# Reshaping a helical minibinder against ribosomal protein bS6

The starting design is an 81-residue minibinder that lays its first and third helices against the strands and neighbouring loops of its target, small ribosomal subunit protein bS6 from *Caldanaerobius fijiensis*.

Target sequence: MKKPEINDIINNRVSLVHCGPLSPEGGEGMRSYEFVYVLKPEVEEEKRNGLLERFKSIIGQKGEVTNVDEWGMRRLAYPIKKFNEGYYVFLEFNGERDIPSELETTCRVTDEILRYLIVKKGE

Starting binder: QELSEDELLDIALTEATDFQEKFNKELLRDSSSSTRRRLKRKAENAFNSLQSLMKKFKSKPTKRLIAIIIRAFKRFLKFLQ

Folding the sequences together gives this model.
Amino acid sequence: MKKPEINDIINNRVSLVHCGPLSPEGGEGMRSYEFVYVLKPEVEEEKRNGLLERFKSIIGQKGEVTNVDEWGMRRLAYPIKKFNEGYYVFLEFNGERDIPSELETTCRVTDEILRYLIVKKGE
Amino acid sequence: QELSEDELLDIALTEATDFQEKFNKELLRDSSSSTRRRLKRKAENAFNSLQSLMKKFKSKPTKRLIAIIIRAFKRFLKFLQ
Repeated sequence: MKKPEINDIINNRVSLVHCGPLSPEGGEGMRSYEFVYVLKPEVEEEKRNGLLERFKSIIGQKGEVTNVDEWGMRRLAYPIKKFNEGYYVFLEFNGERDIPSELETTCRVTDEILRYLIVKKGE
Repeated sequence: QELSEDELLDIALTEATDFQEKFNKELLRDSSSSTRRRLKRKAENAFNSLQSLMKKFKSKPTKRLIAIIIRAFKRFLKFLQ
């Protein structure tokens, strides 16, 4: 297999790390993804639910959420003047390959989110 | 003071997120063989460590997240080969 050309790398830089491997251009088909995010412990249930609905809405424009599993409050390792706990939420979704980058952008600007990871399902 | 399963999970997720940022920043700026080899070594070490930790994790959500992180490192390694 040939090494990717720079155009392929540019088009897929998000998909290897943010949204998975090289994909056909133009969103040929649906991809399956896993999305986990961790919220600050002081975020109230109403705000947690609002954020979850926002992510579902983003996904729903070009895909569908197939599973939501709130793993709940868990202890964090790094309590240096920071949070000792975080609220984990896990989503599975199918959708077009530009959804992960939109989710990432939302996560980056959302102060309530401590950590997040989006990975394409499969091999 | 031993680290709990949840604390180990947080460390794993933090390392994965940090590696993801480093991978994107360094590889896009410099795709030299030495940079690729160094990133590959780090990803291999993380991958091996996480696989050995799978036996320690008991809860289904924790095992699920570790598996997701392992798959992320597999993809990094595939790109770096």

Acidic side chains on helix 1 meet the target's Arg74, Arg75 and Arg115. Helix 3 covers the target's Trp71, Phe90 and Val119 and offers arginines to its Glu34 and Glu92.

All structures and outcomes here are computed predictions, not measurements. Each trial swaps binder residues in the parent, the best design so far.

## Trial 1: glutamate in place of Asp6, phenylalanine in place of Leu13

Asp6 forms a salt bridge with target Arg74, and Leu13 rests on target Arg115 and Leu117. The variant is predicted to have lower affinity. Glu6 keeps the bridge and Phe13 reaches further, to target Val36 and Val38, but the binder shifts and its Arg64 loses target Glu34. The added bulk may unseat helix 3.

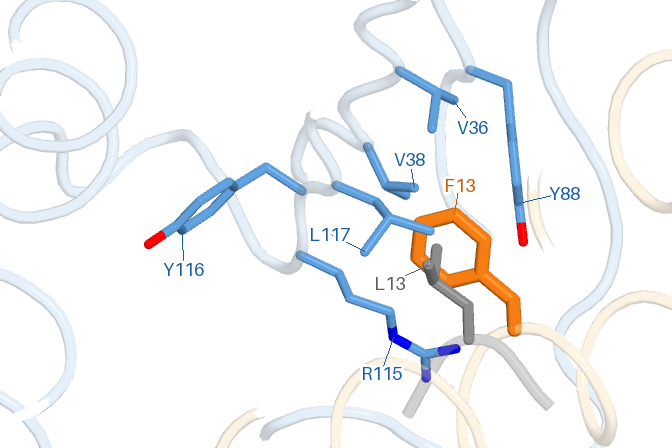
Phenylalanine in place of Leu13 near target Val36, Val38, Arg115 and Leu117, with the old side chain gray, the new one orange and the target blue. The close-ups each come from a single predicted structure, whose polar contacts are dashed; only those that persist from model to model count as bonds in the text.

## Trial 2: tyrosine in place of Glu7, methionine in place of Asp10

Glu7 pairs with target Arg75, while Asp10 pairs with target Arg115 and hydrogen-bonds to the backbone of target Ala77. Together the swaps greatly worsen predicted binding. No reliable pose emerges, plausibly because both acids leave a basic patch at once.

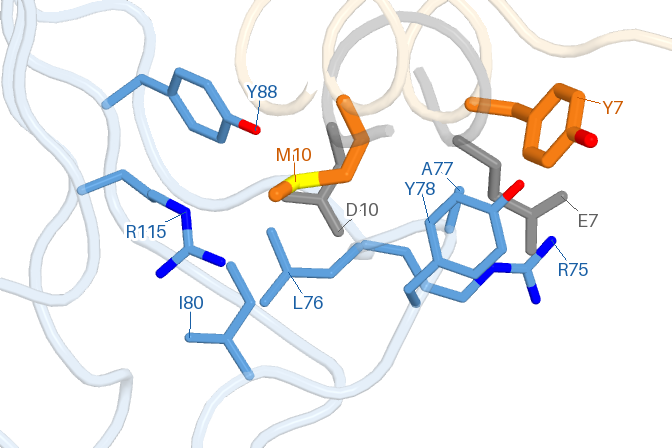
Tyrosine in place of Glu7 and methionine in place of Asp10, with target Arg75, Ala77 and Arg115.

## Trial 3: methionine in place of Ile11, glutamate in place of Leu65

Ile11 lies against target Ala77 and Tyr78, and Leu65 against target Val36 and Trp71. The binder bearing these swaps is expected to stick far worse than the parent, and its placement becomes uncertain. A charge on that nonpolar surface is a likely cost, though the methionine may contribute.

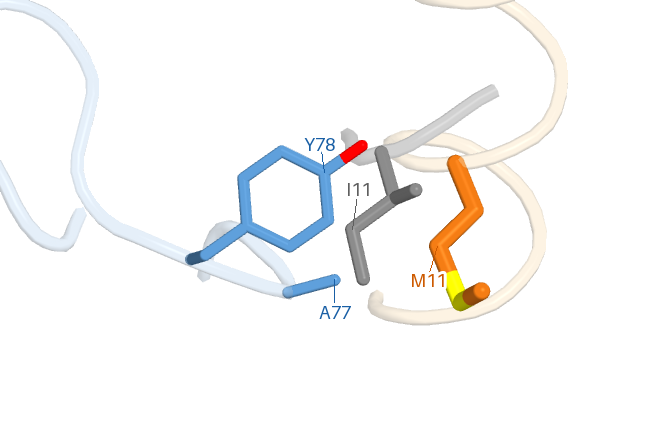
Methionine in place of Ile11, beside target Ala77 and Tyr78.

## Trial 4: glutamine in place of Arg64

Arg64 bridges to target Glu34 and Glu92 while lying across target Trp71 and Phe90. With glutamine, the modelled binder holds less tightly. The aromatic contacts survive, but the salt bridges go and the pose moves, suggesting that positive charge matters here.

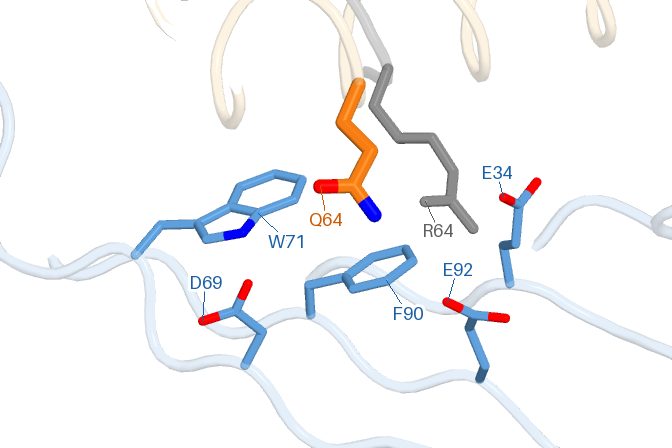
Glutamine in place of Arg64, among target Glu34, Trp71, Phe90 and Glu92.

## Trial 5: arginine in place of Glu7, glutamate in place of Arg71

Glu7 pairs with target Arg75; Arg71 pairs with target Glu34 and bonds to the backbone of target Lys120. This variant sharply reduces predicted affinity and has no dependable pose. Each reversal would set like charges face to face, so either could be responsible.

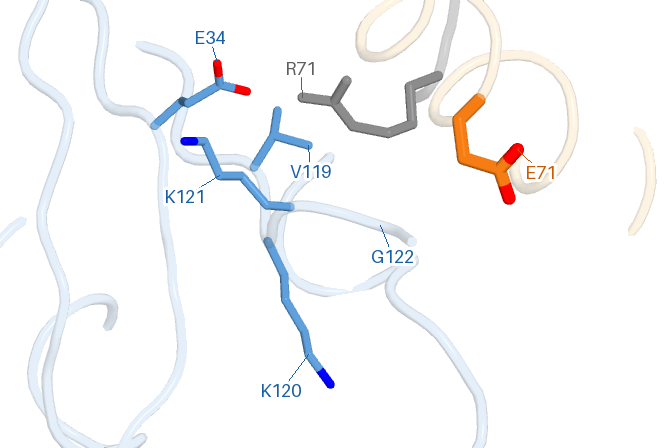
Glutamate in place of Arg71, near target Glu34 and Lys120.

## Trial 6: glutamine in place of Asn24, glutamate in place of Arg64

Asn24 only grazes target Arg13, whereas Arg64 engages target Glu34 and Glu92. The pair tends to worsen binding in the model. Gln24 finds target Leu16 and Arg108, but the pose shifts, and Glu64 sits unbridged near target Asp69. Trial 4 makes the lost positive charge the likelier cause.

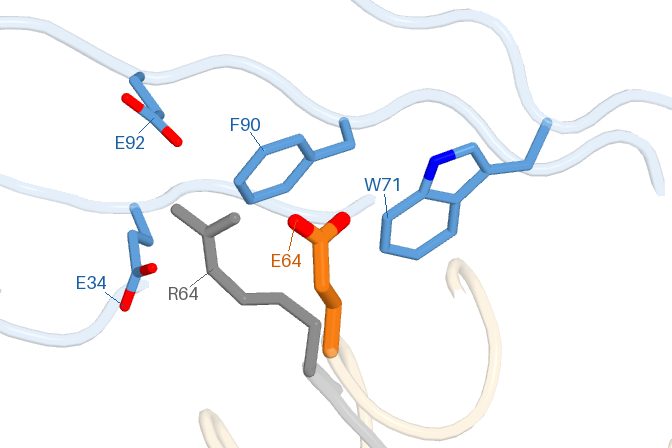
Glutamate in place of Arg64, with target Glu34, Trp71 and Glu92.

## Trial 7: alanine in place of Asp6, arginine in place of Asn24

Asp6 pairs with target Arg74, and Asn24 brushes target Arg13. The resulting binder is predicted to stick much worse than the parent, without a trustworthy placement. Removing a salt bridge and adding a cation near a target arginine could both hurt.

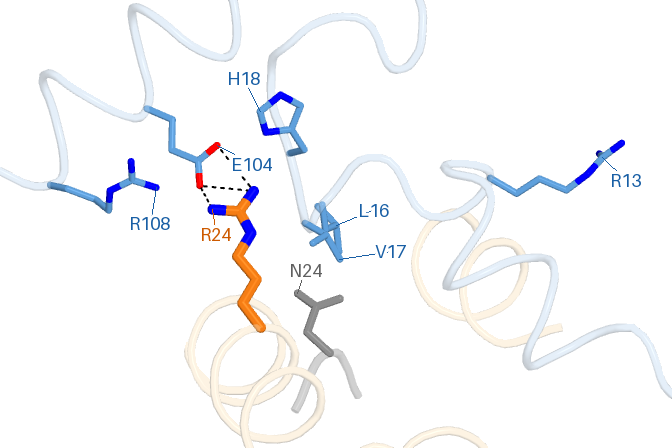
Arginine in place of Asn24, near target Arg13, Leu16 and Arg108.

## Trial 8: isoleucine in place of Leu9, methionine in place of Phe23

Leu9 touches target Tyr88, and Phe23 touches target Val17. With these swaps, modelled binding is looser. Ile9 has no lasting partner, Met23 merely skims target Cys19, and binder Arg64 loses target Glu34. Shape seems to matter even when both replacements stay hydrophobic.

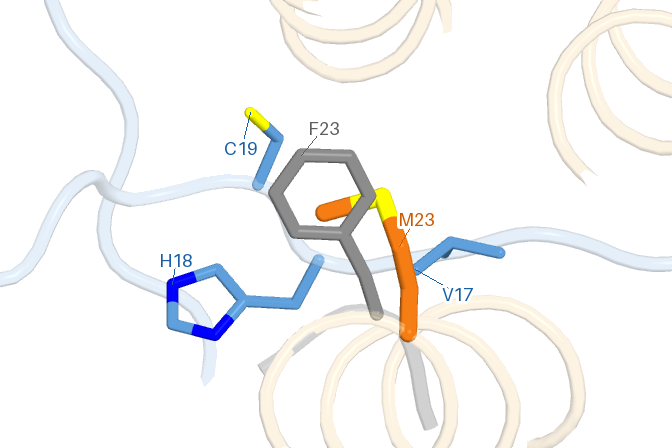
Methionine in place of Phe23 near target Val17 and Cys19, with the old binder superimposed on the new pose.

## Trial 9: lysine in place of Arg75

The binder's Arg75 lies against target Lys120, a like charge. The lysine variant is predicted to be roughly neutral, so the parent stays. In a shifted pose, Lys75 bonds to the backbone of target Gly122 and Glu123, but the repulsion presumably remains.

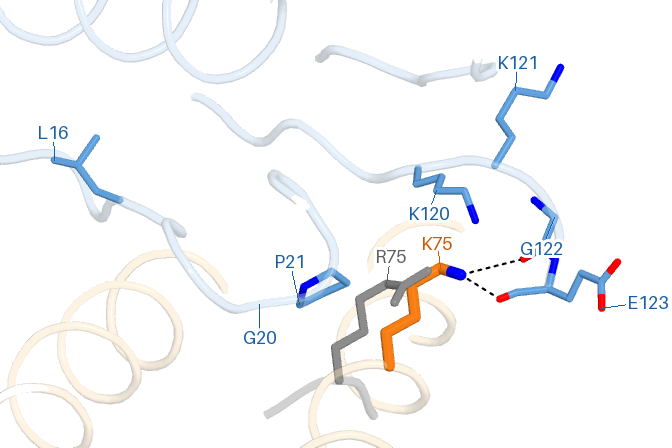
Lysine in place of binder Arg75, beside target Lys120, Gly122 and Glu123.

## Trial 10: glutamate in place of Gln20

Gln20 rests on target Val17 and His18. The swap worsens computed binding. The pose changes, with Glu20 meeting target Ser15 and bonding to the backbone of target Leu16. The contacts do not clearly explain the loss.

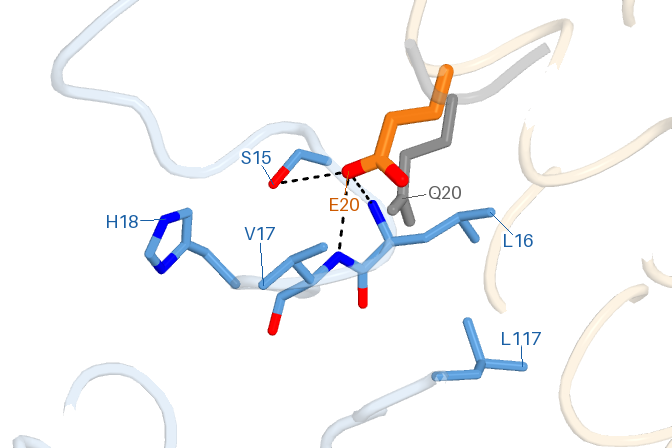
Glutamate in place of Gln20, along target Ser15, Leu16, Val17 and His18.

## Trial 11: methionine in place of Asn24

Asn24 makes only glancing contact with target Arg13. The binder bearing methionine is expected to stick about as well as the parent, which is retained. Met24 settles on target Leu16 as the pose adjusts, but packing at this edge apparently adds little.

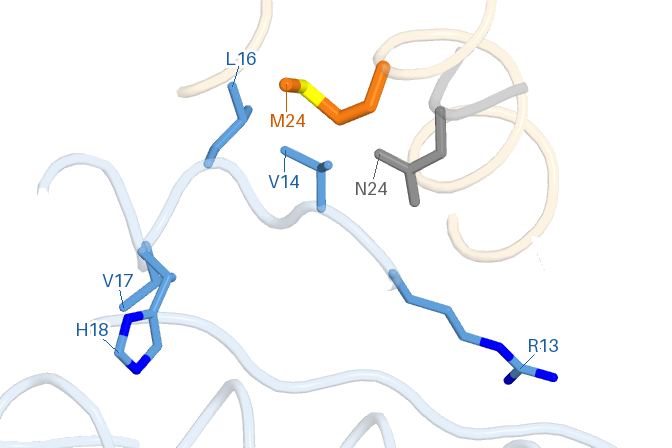
Methionine in place of Asn24, near target Arg13 and Leu16.

## Trial 12: glutamate in place of Asp10, asparagine in place of Gln20

Asp10 engages target Arg115 and the Ala77 backbone, while Gln20 meets target Val17 and His18. With both swaps, predicted binding is far weaker and the pose is unresolved. Charges are preserved, so side-chain length may matter at either site.

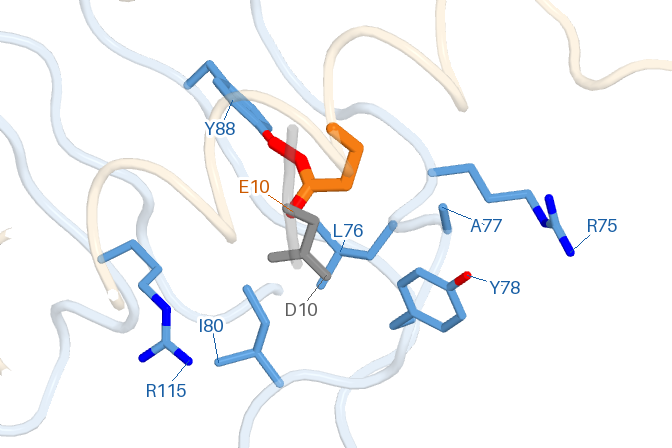
Glutamate in place of Asp10, with target Leu76, Ala77 and Arg115.

## Trial 13: aspartate in place of Ser59, lysine in place of Arg64

Ser59, in the loop before helix 3, has no steady partner; Arg64 bridges to target Glu34 and Glu92. The variant enhances predicted affinity and becomes the parent. Asp59 pairs with target Arg74, which also gains a hydrogen bond from binder Thr62, while Lys64 keeps target Glu92 and Phe90. The new bridge is an attractive explanation, but neither swap is tested alone.

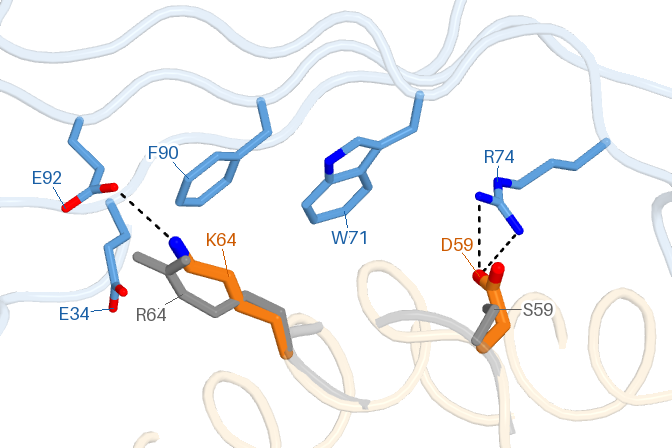
Aspartate in place of Ser59 and lysine in place of Arg64, with target Arg74, Phe90 and Glu92.

## Trial 14: glutamine in place of Leu28, aspartate in place of Leu77

Leu28 touches target Ile6, and Leu77 has no regular target contact. The pair severely worsens modelled binding, leaving no credible pose. So little interface is involved that I suspect these leucines help hold the binder's own helices together.

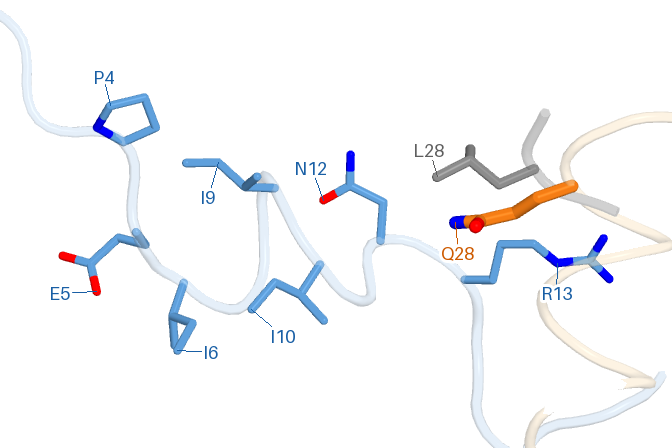
Glutamine in place of Leu28, near target Ile6, Ile9 and Ile10.

## Trial 15: tyrosine in place of Asp10, lysine in place of Arg71

Asp10 bonds to target Arg115 and the backbone of target Ala77 and Tyr78; Arg71 bonds to target Glu34 and the Lys120 backbone. This binder is predicted to stick about as well as the parent and is not kept. Tyr10 packs against the aspartate's former partners, and Lys71 preserves the Glu34 bridge. Aromatic packing may offset the lost polar bonds, so an acid at position 10 is not indispensable.

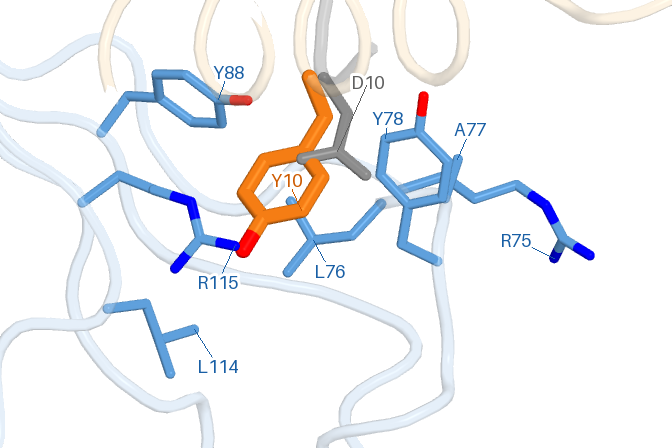
Tyrosine in place of Asp10, against target Leu76, Ala77, Tyr78 and Arg115.

## Trial 16: leucine in place of Thr17, histidine in place of Arg75

Thr17 scarcely reaches target Tyr116, and binder Arg75 still faces target Lys120. With these swaps the model shows tighter binding, and both carry forward. Leu17 lies on target Arg115, His75 touches target Cys19 and bonds to the Lys120 backbone, and binder Lys64 now reaches target Glu34. Added packing and relieved repulsion could both help.

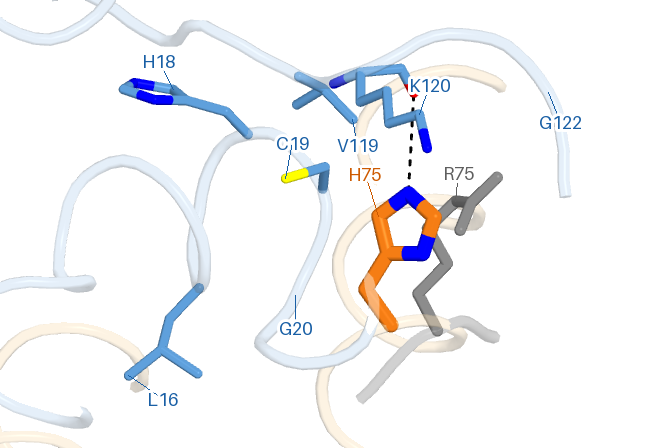
Histidine in place of binder Arg75, near target Cys19 and Lys120.

## Trial 17: tyrosine in place of Pro61, valine in place of Ile68

Pro61 sits on target Trp71, and Ile68 on target Glu34, Phe90 and Val119. The variant lowers predicted affinity. Tyr61 extends to target Asp69 and Arg74, but Val68 no longer reaches target Phe90, and binder Lys64 loses target Glu34. The valine may underfill its site, or the tyrosine may displace the helix.

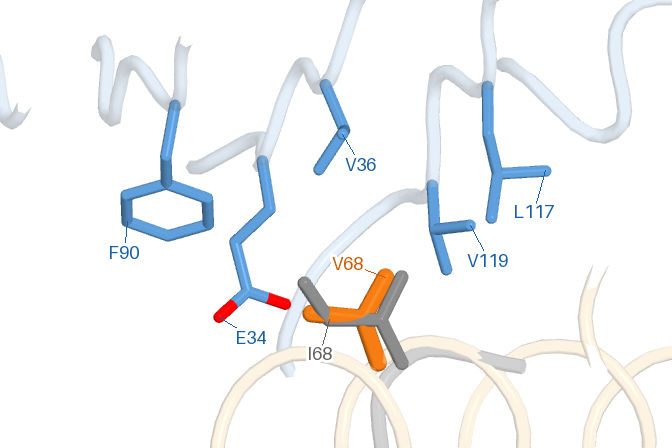
Valine in place of Ile68, among target Glu34, Phe90 and Val119.

## Trial 18: glycine in place of Leu65

Leu65 contacts target Val36, Trp71 and Tyr88. Glycine improves computed binding and joins the parent. Gly65 hardly meets target Trp71, while binder Leu9 regains target Tyr88. Lost packing does not explain a gain, and glycine usually destabilizes helices, so perhaps the leucine crowds this spot.

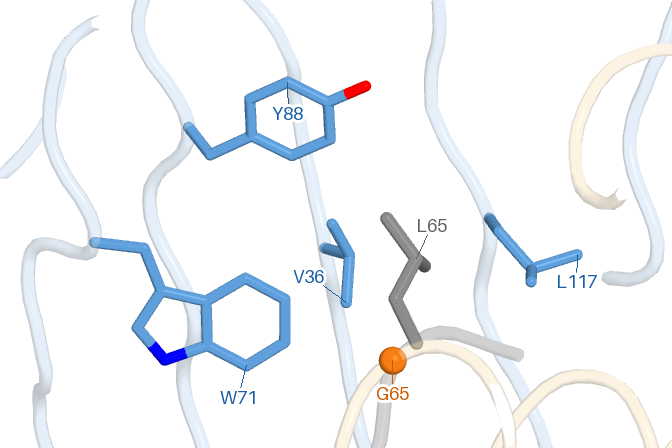
Glycine in place of Leu65, facing target Val36, Trp71 and Tyr88.

## Trial 19: valine in place of Ala16, alanine in place of Thr62

Ala16 has no consistent partner, and Thr62 just brushes target Arg74. The binder bearing both swaps is expected to stick better than the parent, and replaces it. Val16 reaches target Leu117, while Ala62 remains marginal. The new hydrophobic contact is the likelier contributor, though it is not isolated.

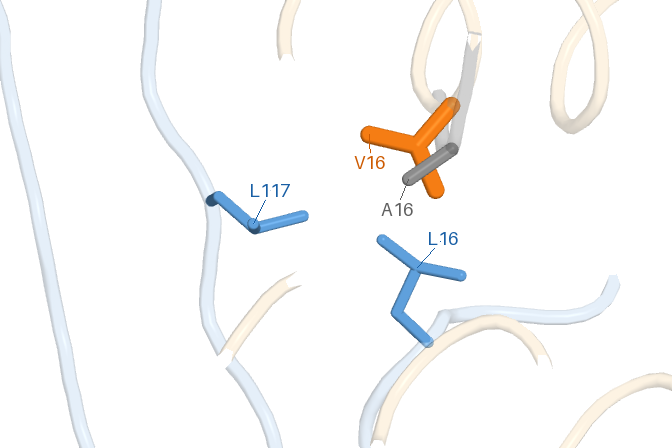
Valine in place of Ala16, with target Leu16 and Leu117.

## What bS6 wants from a binder

The best design carries Val16, Leu17, Asp59, Ala62, Lys64, Gly65 and His75. It is predicted to bind far better than the start, with a confidently modelled interface.

Final binder: QELSEDELLDIALTEVLDFQEKFNKELLRDSSSSTRRRLKRKAENAFNSLQSLMKKFKDKPAKKGIAIIIRAFKHFLKFLQ

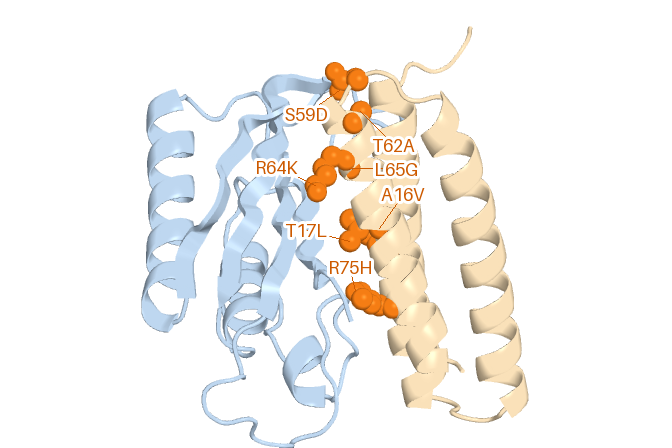
The final complex, with the target pale blue, the binder pale orange and side chains that differ from the start as orange spheres.

The predictions favor complementary charges: acids at binder positions 6, 7 and 59 facing target Arg74 and Arg75, and cations at 64 and 71 facing target Glu34, with 64 also serving Glu92. Aspartate at 10 suits target Arg115 and the nearby backbone, though tyrosine is tolerated alongside Lys71. Histidine at 75 suits the approach to target Lys120.

Between these charges, the favored binder packs closely: Leu9 on target Tyr88, Leu13, Val16 and Leu17 over target Arg115 and Leu117, Pro61 on target Trp71, and Ile68 on target Phe90 and Val119. Position 65 does best with glycine.

The models argue against removing the charge at 64 or placing an acid at 20. Less certainly, since these swaps come in pairs, they discourage charge reversals, extra bulk at 13 or 61, a smaller residue at 68, an acid at 65, and polar replacements for Leu28 and Leu77.